Scientist: The target is a ribosome-associated protein from the Terrabacteria group, with this sequence: MTETNAPDAQPLPIRDESIRLGQALKLASLVDDGAMARDVVTDGLVTVNGAVETRRGAQLHDGDVVEFAGEAFVVQAEQA

The binder is an antibody Fv that starts as: VH: QVQLVQSGAEVKKPGSSVKVSCKASGYTFTGYFMHWVRQAPGQGLEWMGIIDAGPDFRYYNQRFKGRVTITADESTSTAYMELSSLRSEDTAVYYCARAYGGSLILAYWGQGTLVTVSS VL: DIVMTQTPLSLSVTPGQPASISCRSSQSLLNIFELRSLHWYLQKPGQSPQLLIYKVSNRFSGVPDRFSGSGSGTDFTLKISRVEAEDVGVYYCMQVRVSSSTFGQGTKLEIK

Co-folded model of the target and the binder:
Amino acid sequence: MTETNAPDAQPLPIRDESIRLGQALKLASLVDDGAMARDVVTDGLVTVNGAVETRRGAQLHDGDVVEFAGEAFVVQAEQA
Amino acid sequence: QVQLVQSGAEVKKPGSSVKVSCKASGYTFTGYFMHWVRQAPGQGLEWMGIIDAGPDFRYYNQRFKGRVTITADESTSTAYMELSSLRSEDTAVYYCARAYGGSLILAYWGQGTLVTVSS
Amino acid sequence: DIVMTQTPLSLSVTPGQPASISCRSSQSLLNIFELRSLHWYLQKPGQSPQLLIYKVSNRFSGVPDRFSGSGSGTDFTLKISRVEAEDVGVYYCMQVRVSSSTFGQGTKLEIK
């Protein structure tokens, strides 16, 4: 059994209750801009909670896990 | 143990193309990202691009203006970097490097391949 | 592209003495993956680069504890607490993004 490249999800703090997937990718600095976010999402390269998500406008909430390019983050929404 | 063994040195003429190979062993090839980096004689390191050895994911340094194509052959556990429209300033040692712990840490490096571009 | 600027470009150190190498980024590296994308490499004479420090401050496997990394924002530092003869080579900082990665110009370390 060889070494595997499994990512640890990093916390992504957000100010609001939710964030759009494309905005989250940019905020995390996994993509450079909105055009890259659209391309990687529509090409099926991004998963949310283990399922491929093709809509960059998909809303993410506290605890949602996003994976792209071998890296992962988990949304941390502010709690009142 | 992870090993990356690259193809031998090449001498090329301006305007031609070169394809450098990087044969991987000691790990599951499709589970890891591969980067390519070059180093001109007496100079620093320059990143060229990244590929996921599995799905259709790759990105290239825009400074190459589409002259770089990075590919992978799962059946032979081999990554390739092709640089077209060669110029004298493309003379460099070309390295492959496998990612560690994700896609962003270049931990394991090949031995390098010298490509010389001269008329 | 993010430009990484190293100082000094050359460093001559008496064995047993400390060394410090600075790396400055043209953009603040504060987002969750930006700090995790700053790494240090050593290229010994005639060899391929080798990873020393990843994600600002983590030593890679087999790297002696005399090497340490620190920093945030735009300023990052590699320190060698006691330089040894085997530490000779060129040190590079690197920032890595999926779409774009850049190295500093390198710092040549020599023994005097």
């Amino acid at each position: 059994m060889t070494e595997t490249n499994a990512p640890d999800a990093q916390p992504l703090p957000i100010r609001d209750e939710s964030i759009r997937l494309g905005q989250a990718l940019k905020l995390a600095s996994l993509v450079d801009d909105g055009a890259m976010a659209r391309d990687v999402v529509t090409d099926g390269l991004v998963t949310v909670n283990g399922a491929v998500e093709t809509r960059r406008g998909a809303q993410l909430h506290d605890g949602d896990v996003v994976e792209f390019a071998g890296e992962a983050f988990v949304v941390q929404a502010e709690q009142a | 143990q992870v090993q990356l063994v690259q193809s031998g040195a090449e001498v090329k003429k301006p305007g031609s193309s070169v394809k450098v190979s990087c044969k991987a062993s000691g790990y599951t090839f499709t589970g890891y990202f591969m980067h390519w980096v070059r180093q001109a004689p007496g100079q620093g390191l320059e990143w060229m691009g990244i590929i996921d050895a599995g799905p259709d994911f790759r990105y290239y340094n825009q400074r190459f203006k589409g002259r770089v194509t990075i590919t992978a052959d799962e059946s032979t556990s081999t990554a390739y970097m092709e640089l077209s429209s060669l110029r004298s300033e493309d003379t460099a040692v070309y390295y492959c490097a496998r990612a560690y712990g994700g896609s962003l840490i270049l931990a394991y490096w090949g031995q390098g391949t010298l490509v010389t571009v001269s008329s | 592209d993010i430009v990484m600027t190293q100082t000094p470009l050359s460093l001559s150190v008496t064995p047993g003495q400390p060394a410090s190498i600075s790396c400055r980024s043209s953009q603040s590296l504060l987002n969750i993956f930006e700090l995790r994308s700053l790494h240090w490499y050593l290229q010994k004479p005639g060899q391929s680069p080798q990873l020393l420090i990843y994600k600002v401050s983590n030593r890679f496997s087999g790297v002696p504890d005399r090497f340490s990394g620190s920093g945030s924002g735009t300023d990052f530092t590699l320190k060698i607490s006691r330089v040894e003869a085997e530490d000779v080579g060129v040190y590079y900082c690197m920032q890595v993004r999926v779409s774009s990665s850049t190295f500093g110009q390198g710092t040549k370390l020599e023994i005097k």

Where does it sit on the target?

Colleague: It covers helical residues such as A28 and M36, strand residues including Q10, F68, E71 and F73, and loops carrying E3, S29, D32, L45, A69 and G70. All structures and outcomes here are computed, and none is measured. Target residues have no prefix, while H: and L: mark the binder's heavy and light chains, each numbered sequentially. Every mutant is compared with its parent, the best design so far.

Scientist: Is H:G101S with H:L104M, both in CDR-H3, expected to increase affinity?

Colleague: No, a decrease is expected. H:L104 rests against E71, whereas methionine finds no lasting partner. Serine at H:101 only trades a glancing contact with E71 for one with T4, and H:F33 loses G70. The reduced packing may explain the decline.

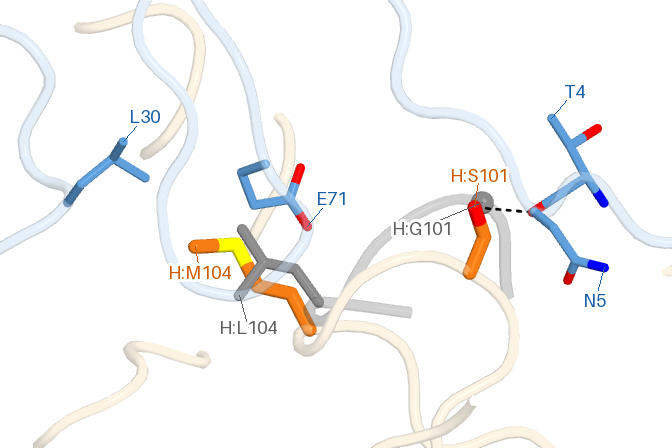
H:G101S and H:L104M near T4, N5, L30 and E71, with old side chains gray, new ones orange and target residues blue. Dashes in these pictures mark polar contacts in a single prediction; the description keeps to bonds found in a majority of the models.

Scientist: Does H:F33W with H:L104S make the binder stickier?

Colleague: No, it is predicted to be less sticky. In the parent, H:F33 of CDR-H1 lies against A69 and G70, and H:L104 against E71. The mutant cannot be placed reliably, so contacts cannot tell us whether the larger ring or the missing leucine is responsible.

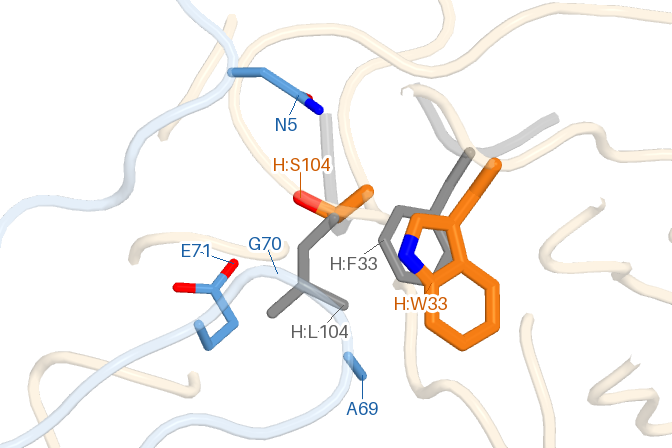
H:F33W and H:L104S, shown with target residues N5, A69, G70 and E71.

Scientist: What would you expect from H:S103G together with L:R36S?

Colleague: Expect much weaker binding. H:S103 hydrogen-bonds to E71 and the backbone of A69, while L:R36 in CDR-L1 leans on Q10. Glycine has no hydroxyl and serine lacks arginine's reach, so those contacts may suffer, but the mutant's position is too uncertain to confirm it.

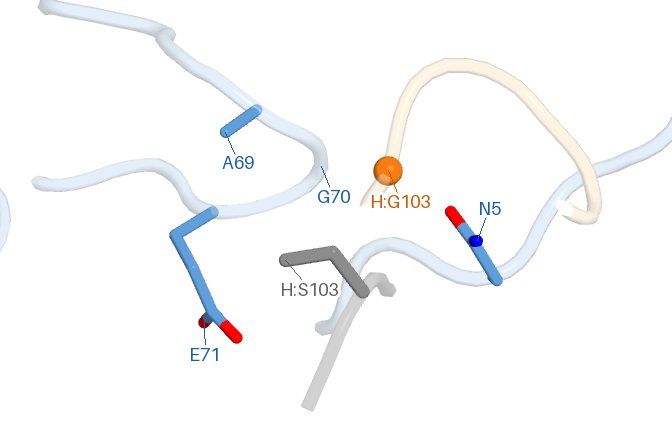
H:S103G, shown with target residues N5, A69, G70 and E71.

Scientist: If we introduce L:L29F and L:E34Y in CDR-L1, should the binder improve?

Colleague: Yes, improvement is expected, and this becomes the parent. Neither residue at L:29 holds a target contact, and L:Y34 only grazes S29, to which the glutamate hydrogen-bonds. However, the binder shifts. H:P55 meets L45, H:F57 exchanges F68 for V40, and the H:G101 backbone bonds to E3, while H:Y32 loses N5 and H:F33 loses G70. The new seating may help, as may removing a negative charge near an acidic target, but neither mutation can be credited alone.

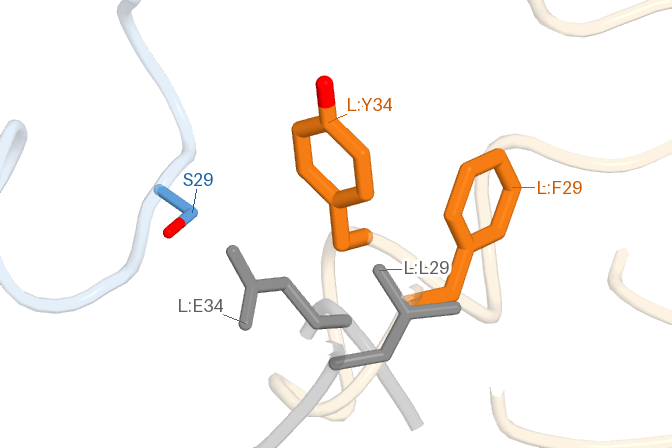
L:E34Y and L:L29F, shown with target residue S29.

Scientist: What's the likely effect of H:Y100R with H:G102R in CDR-H3?

Colleague: A large predicted loss, so the parent stays. H:Y100 packs against E3, but arginine there merely brushes E3 and N5. The hydrogen bonds to E3 from H:G101 and H:Y108 also disappear. H:R102 keeps glycine's backbone bond with G70 and adds contact with L45, so the damage appears to center on E3.

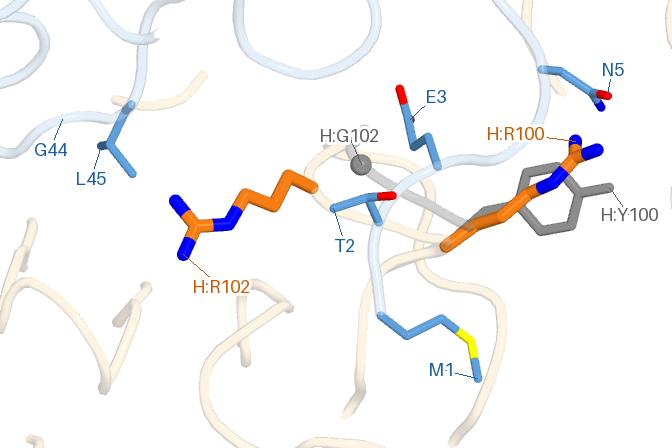
H:G102R and H:Y100R, shown with target residues M1, T2, E3, N5, G44 and L45.

Scientist: Is L:K55S with L:S99K expected to raise affinity?

Colleague: No, a large decrease is expected. L:K55 in CDR-L2 forms a salt bridge with E71 that serine cannot replace. In CDR-L3, lysine at L:99 still touches D32 and M36 and gains a salt bridge with D33, but gives up serine's hydrogen bond to D32. L:N31 also stops packing against S29. The new charge pair apparently cannot make up for these losses.

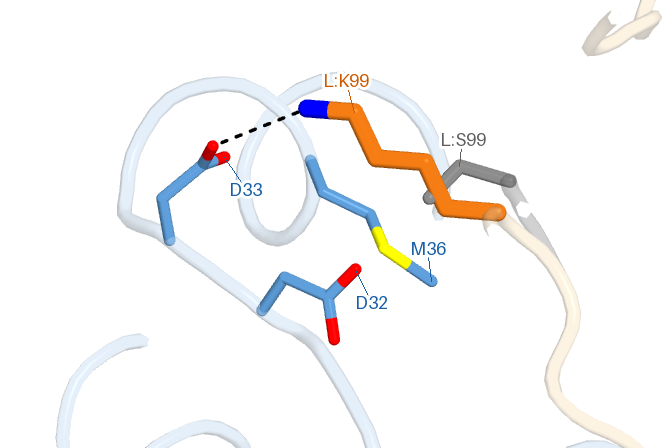
L:S99K, shown with target residues D32, D33 and M36.

Scientist: Does H:Y100M with L:K55N make it stickier?

Colleague: No, it is modelled as far less sticky. The pair removes both the aromatic ring against E3 and the positive charge paired with E71. Either could matter, though there is no dependable structure of this mutant to show how.

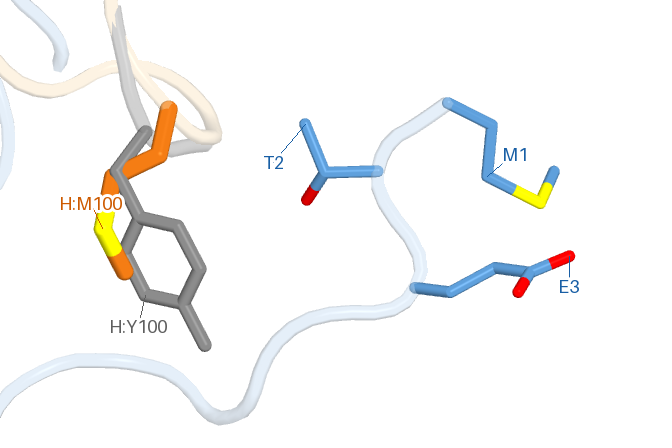
H:Y100M, shown with target residues M1, T2 and E3.

Scientist: What would you expect if L:N31S and L:R97Y were applied?

Colleague: Expect much weaker binding. L:N31 in CDR-L1 bonds to the A28 backbone and touches S29. L:R97 in CDR-L3 bonds to the S29 backbone and forms a salt bridge with D32. The mutant's placement is unresolved, but a shorter serine and an uncharged tyrosine plausibly fail to sustain this polar network.

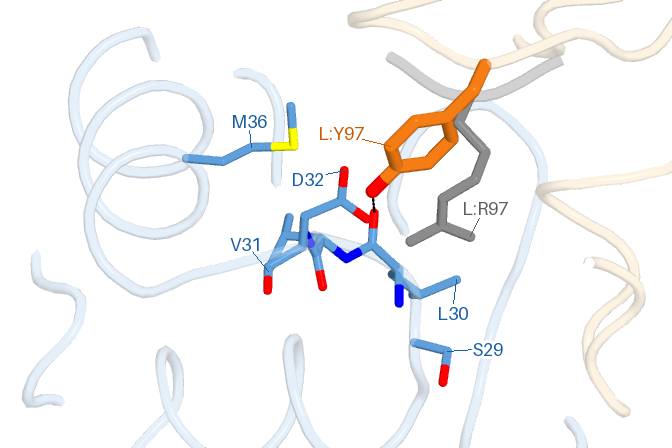
L:R97Y, shown with target residues S29, L30, V31, D32 and M36.

Scientist: If we introduce H:G102R alone, should we expect improvement?

Colleague: Yes, improvement is expected, and the mutation is carried forward. The backbone bond with G70 remains, and the arginine forms a salt bridge with E67. L:Y34 gains a hydrogen bond to D32, while H:G101 loses its bond to E3. Either new contact may contribute. This also points to H:Y100R as the harmful change in the earlier double-arginine mutant.

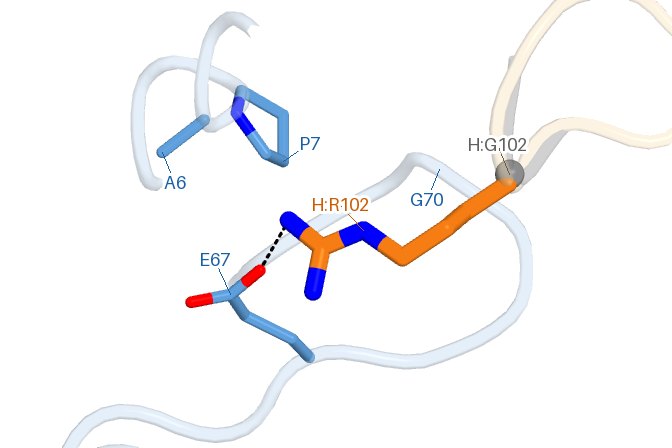
H:G102R, shown with target residues A6, P7, E67 and G70.

Scientist: What's the likely effect of H:D52Y with H:P55K in CDR-H2?

Colleague: A predicted gain in binding, and both join the parent. Each position contacts L45 before and after, while lysine drops proline's contact with D43 and H:Y100 loses one with T2. The contacts alone don't explain the gain. An uncharged ring may suit the hydrophobic L45 better than aspartate does, and a more positive loop may suit the acidic surroundings.

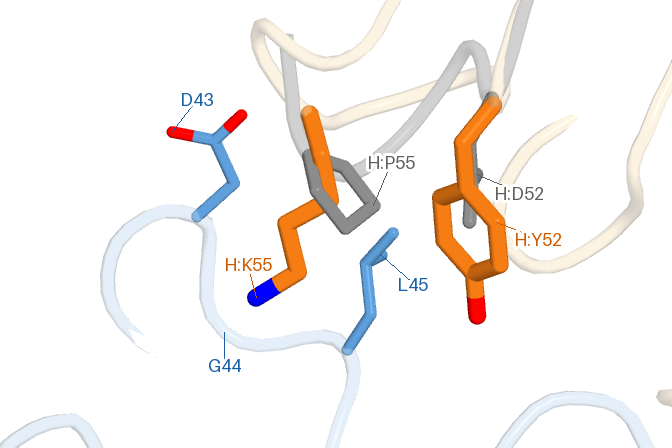
H:P55K and H:D52Y, shown with target residues D43, G44 and L45.

Scientist: Is H:Y59F, also in CDR-H2, expected to increase affinity?

Colleague: No, little change is expected, and the parent keeps its tyrosine. Both rings lie against M36, which suggests that the hydroxyl adds little there.

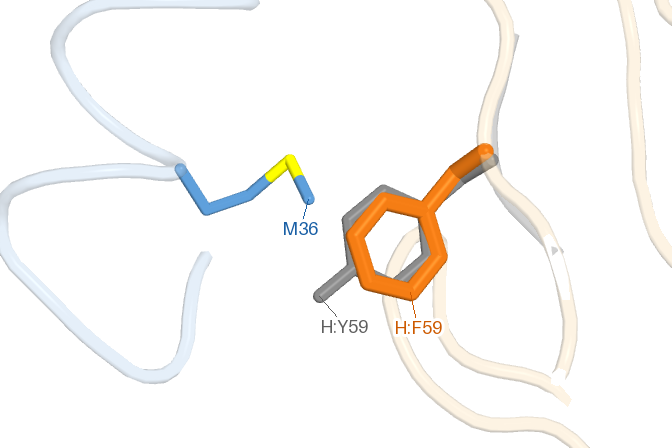
H:Y59F, shown with target residue M36.

Scientist: Does H:R102H with L:F33L make the binder stickier?

Colleague: No, the prediction is less sticky. L:F33 in CDR-L1 nestles among Q10, A28, L30, E71, A72 and F73, and the smaller leucine no longer reaches A28 or A72. L:Y34 also loses its bond to D32. Histidine at H:102 preserves the backbone bond with G70, so poorer filling at L:33 seems the likelier cause, although the pair doesn't isolate it.

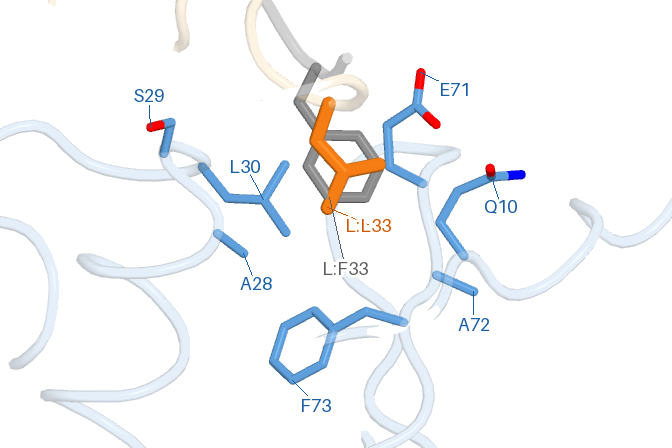
L:F33L, shown with target residues Q10, A28, S29, L30, E71, A72 and F73.

Scientist: What would you expect from L:V98T with L:S99I in CDR-L3?

Colleague: Expect weaker binding. In the parent, L:V98 sits against M36 and F68 while L:S99 hydrogen-bonds to D32. The mutant swaps those roles: threonine bonds to D32 and touches L30 and V31, and isoleucine takes over M36 and F68. H:Y59 gains a bond to D32, but L:Y34 loses its own, L:R97 loses the S29 backbone, and H:F57 leaves M36. Reversing the hydrophobic and polar positions seems to unsettle the surrounding contacts.

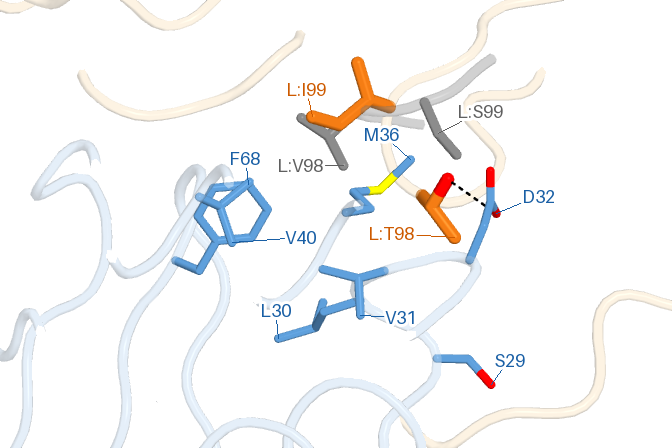
L:V98T and L:S99I, with the old binder laid onto the new pose, near target residues S29, L30, V31, D32, M36, V40 and F68.

Scientist: If we introduce H:Y100N and L:R36Y, should the binder improve?

Colleague: No, expect a steep decline. Asparagine at H:100 gives up the packing against E3. L:R36, which forms a salt bridge with E71 in this parent, becomes a tyrosine that instead touches L30 and bonds to its backbone. Nearby, L:N31 loses its bond to A28, L:I32 its contact with Q10, and L:Y34 its bond to D32. Loosening the hold on several acidic residues at once is a plausible cause.

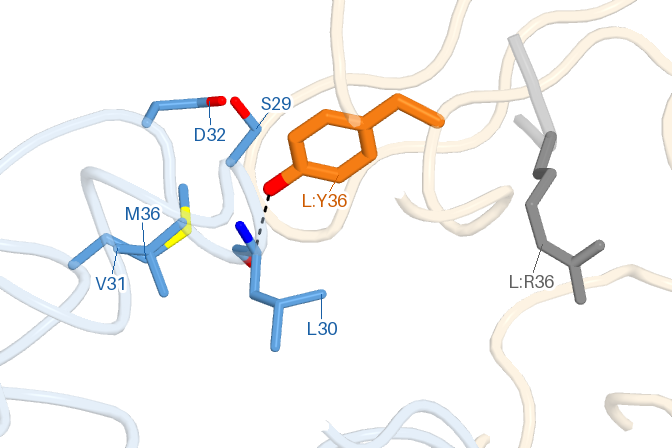
L:R36Y, with the old binder laid onto the new pose, near target residues S29, L30, V31, D32 and M36.

Scientist: What's the likely effect of H:S103R with L:V98L?

Colleague: A large loss in predicted binding. H:S103 only skims A69 and G70 in this parent, and arginine instead bonds to the E3 backbone. Leucine at L:98 keeps valine's partners, M36 and F68. Although H:Y59 gains a bond to D39, the bonds from H:R102 to G70 and from L:N31 to A28 break, and H:F57 comes off M36. Extra bulk at either position may disturb the fit.

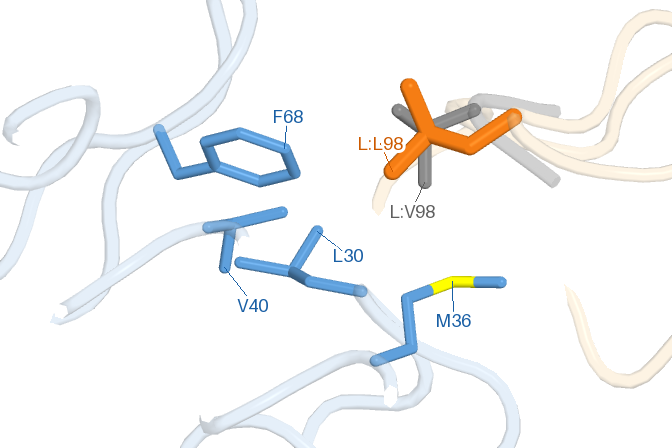
L:V98L, shown with target residues L30, M36, V40 and F68.

Scientist: Is H:Y52H with H:Y59H expected to raise affinity?

Colleague: No, it is expected to stay about the same, so the parent stands. The histidines keep the tyrosines' contacts, H:52 with L45 and H:59 with M36, and H:R102 picks up a bond to the T4 backbone. Both positions seem to accept a smaller, more polar ring.

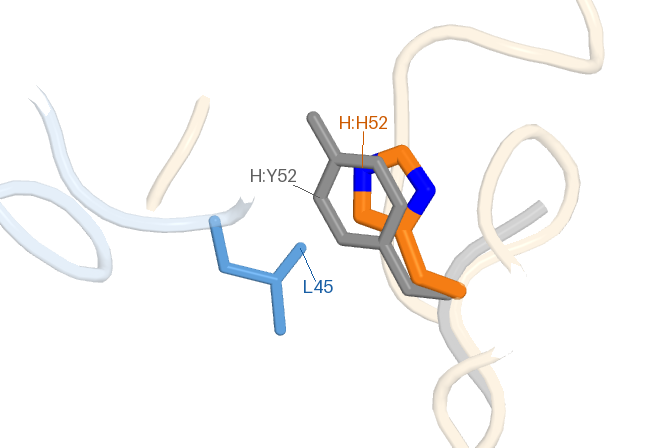
H:Y52H, shown with target residue L45.

Scientist: Does H:R102T with L:Y34R make it stickier?

Colleague: No, it is predicted to be about equally sticky, and neither mutation is kept. Threonine maintains the backbone bond with G70, which is arginine's only steady contact in this parent, so the earlier E67 salt bridge looks dispensable. Arginine at L:34 only grazes S29 and lacks tyrosine's bond to D32. Both positions may be tolerant, or the two effects may cancel.

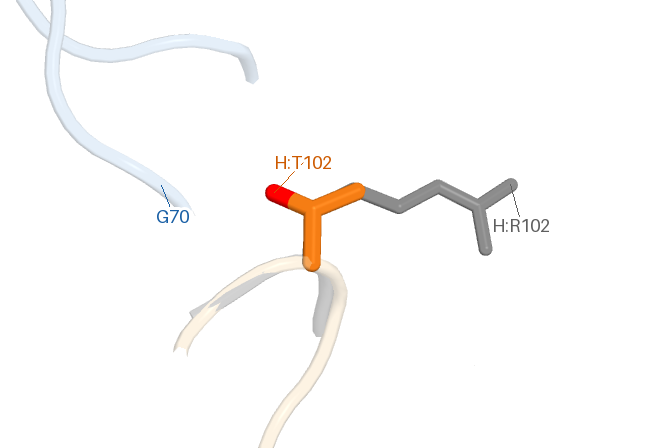
H:R102T, shown with target residue G70.

Scientist: Which design comes out best overall?

Colleague: The one carrying L:L29F, L:E34Y, H:G102R, H:D52Y and H:P55K. It is predicted to bind far better than the start, and its interface is modelled with confidence. Its sequence is: VH: QVQLVQSGAEVKKPGSSVKVSCKASGYTFTGYFMHWVRQAPGQGLEWMGIIYAGKDFRYYNQRFKGRVTITADESTSTAYMELSSLRSEDTAVYYCARAYGRSLILAYWGQGTLVTVSS VL: DIVMTQTPLSLSVTPGQPASISCRSSQSFLNIFYLRSLHWYLQKPGQSPQLLIYKVSNRFSGVPDRFSGSGSGTDFTLKISRVEAEDVGVYYCMQVRVSSSTFGQGTKLEIK

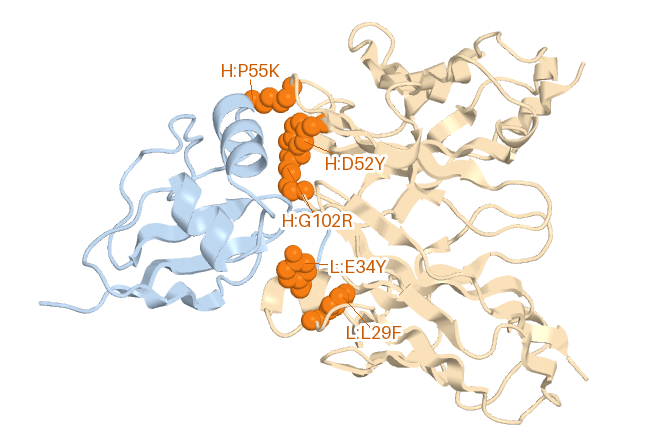
The whole final complex, with the target pale blue, the binder pale orange and side chains that differ from the start as orange spheres.

Scientist: So what does this target want from a binder?

Colleague: The predictions favor positive and polar partners for its acidic residues: L:R36 and L:K55 at E71, L:R97 and L:S99 at D32, and H:R98 at E3, with the ring of H:Y100 alongside. They also favor keeping the bonds to the target's backbone, from L:N31 to A28 and from H:102 to G70. Arginine improves on glycine at H:102, though other side chains preserve that bond.

For packing, they favor phenylalanine at L:33 among A28, L30 and F73, a compact valine at L:98 against M36 and F68, and H:F57 across M36, V40 and L45. Rings suit H:52 against L45 and H:59 against M36, with some freedom in which ring.

They lean against acidic residues at L:34 and H:52, and against replacing H:Y100, H:S103 or H:L104, removing the light chain's salt bridges, shrinking L:F33, or reversing the chemistry of L:98 and L:99. Most of that evidence comes from paired mutations, so it is firmer for the combinations than for any single position.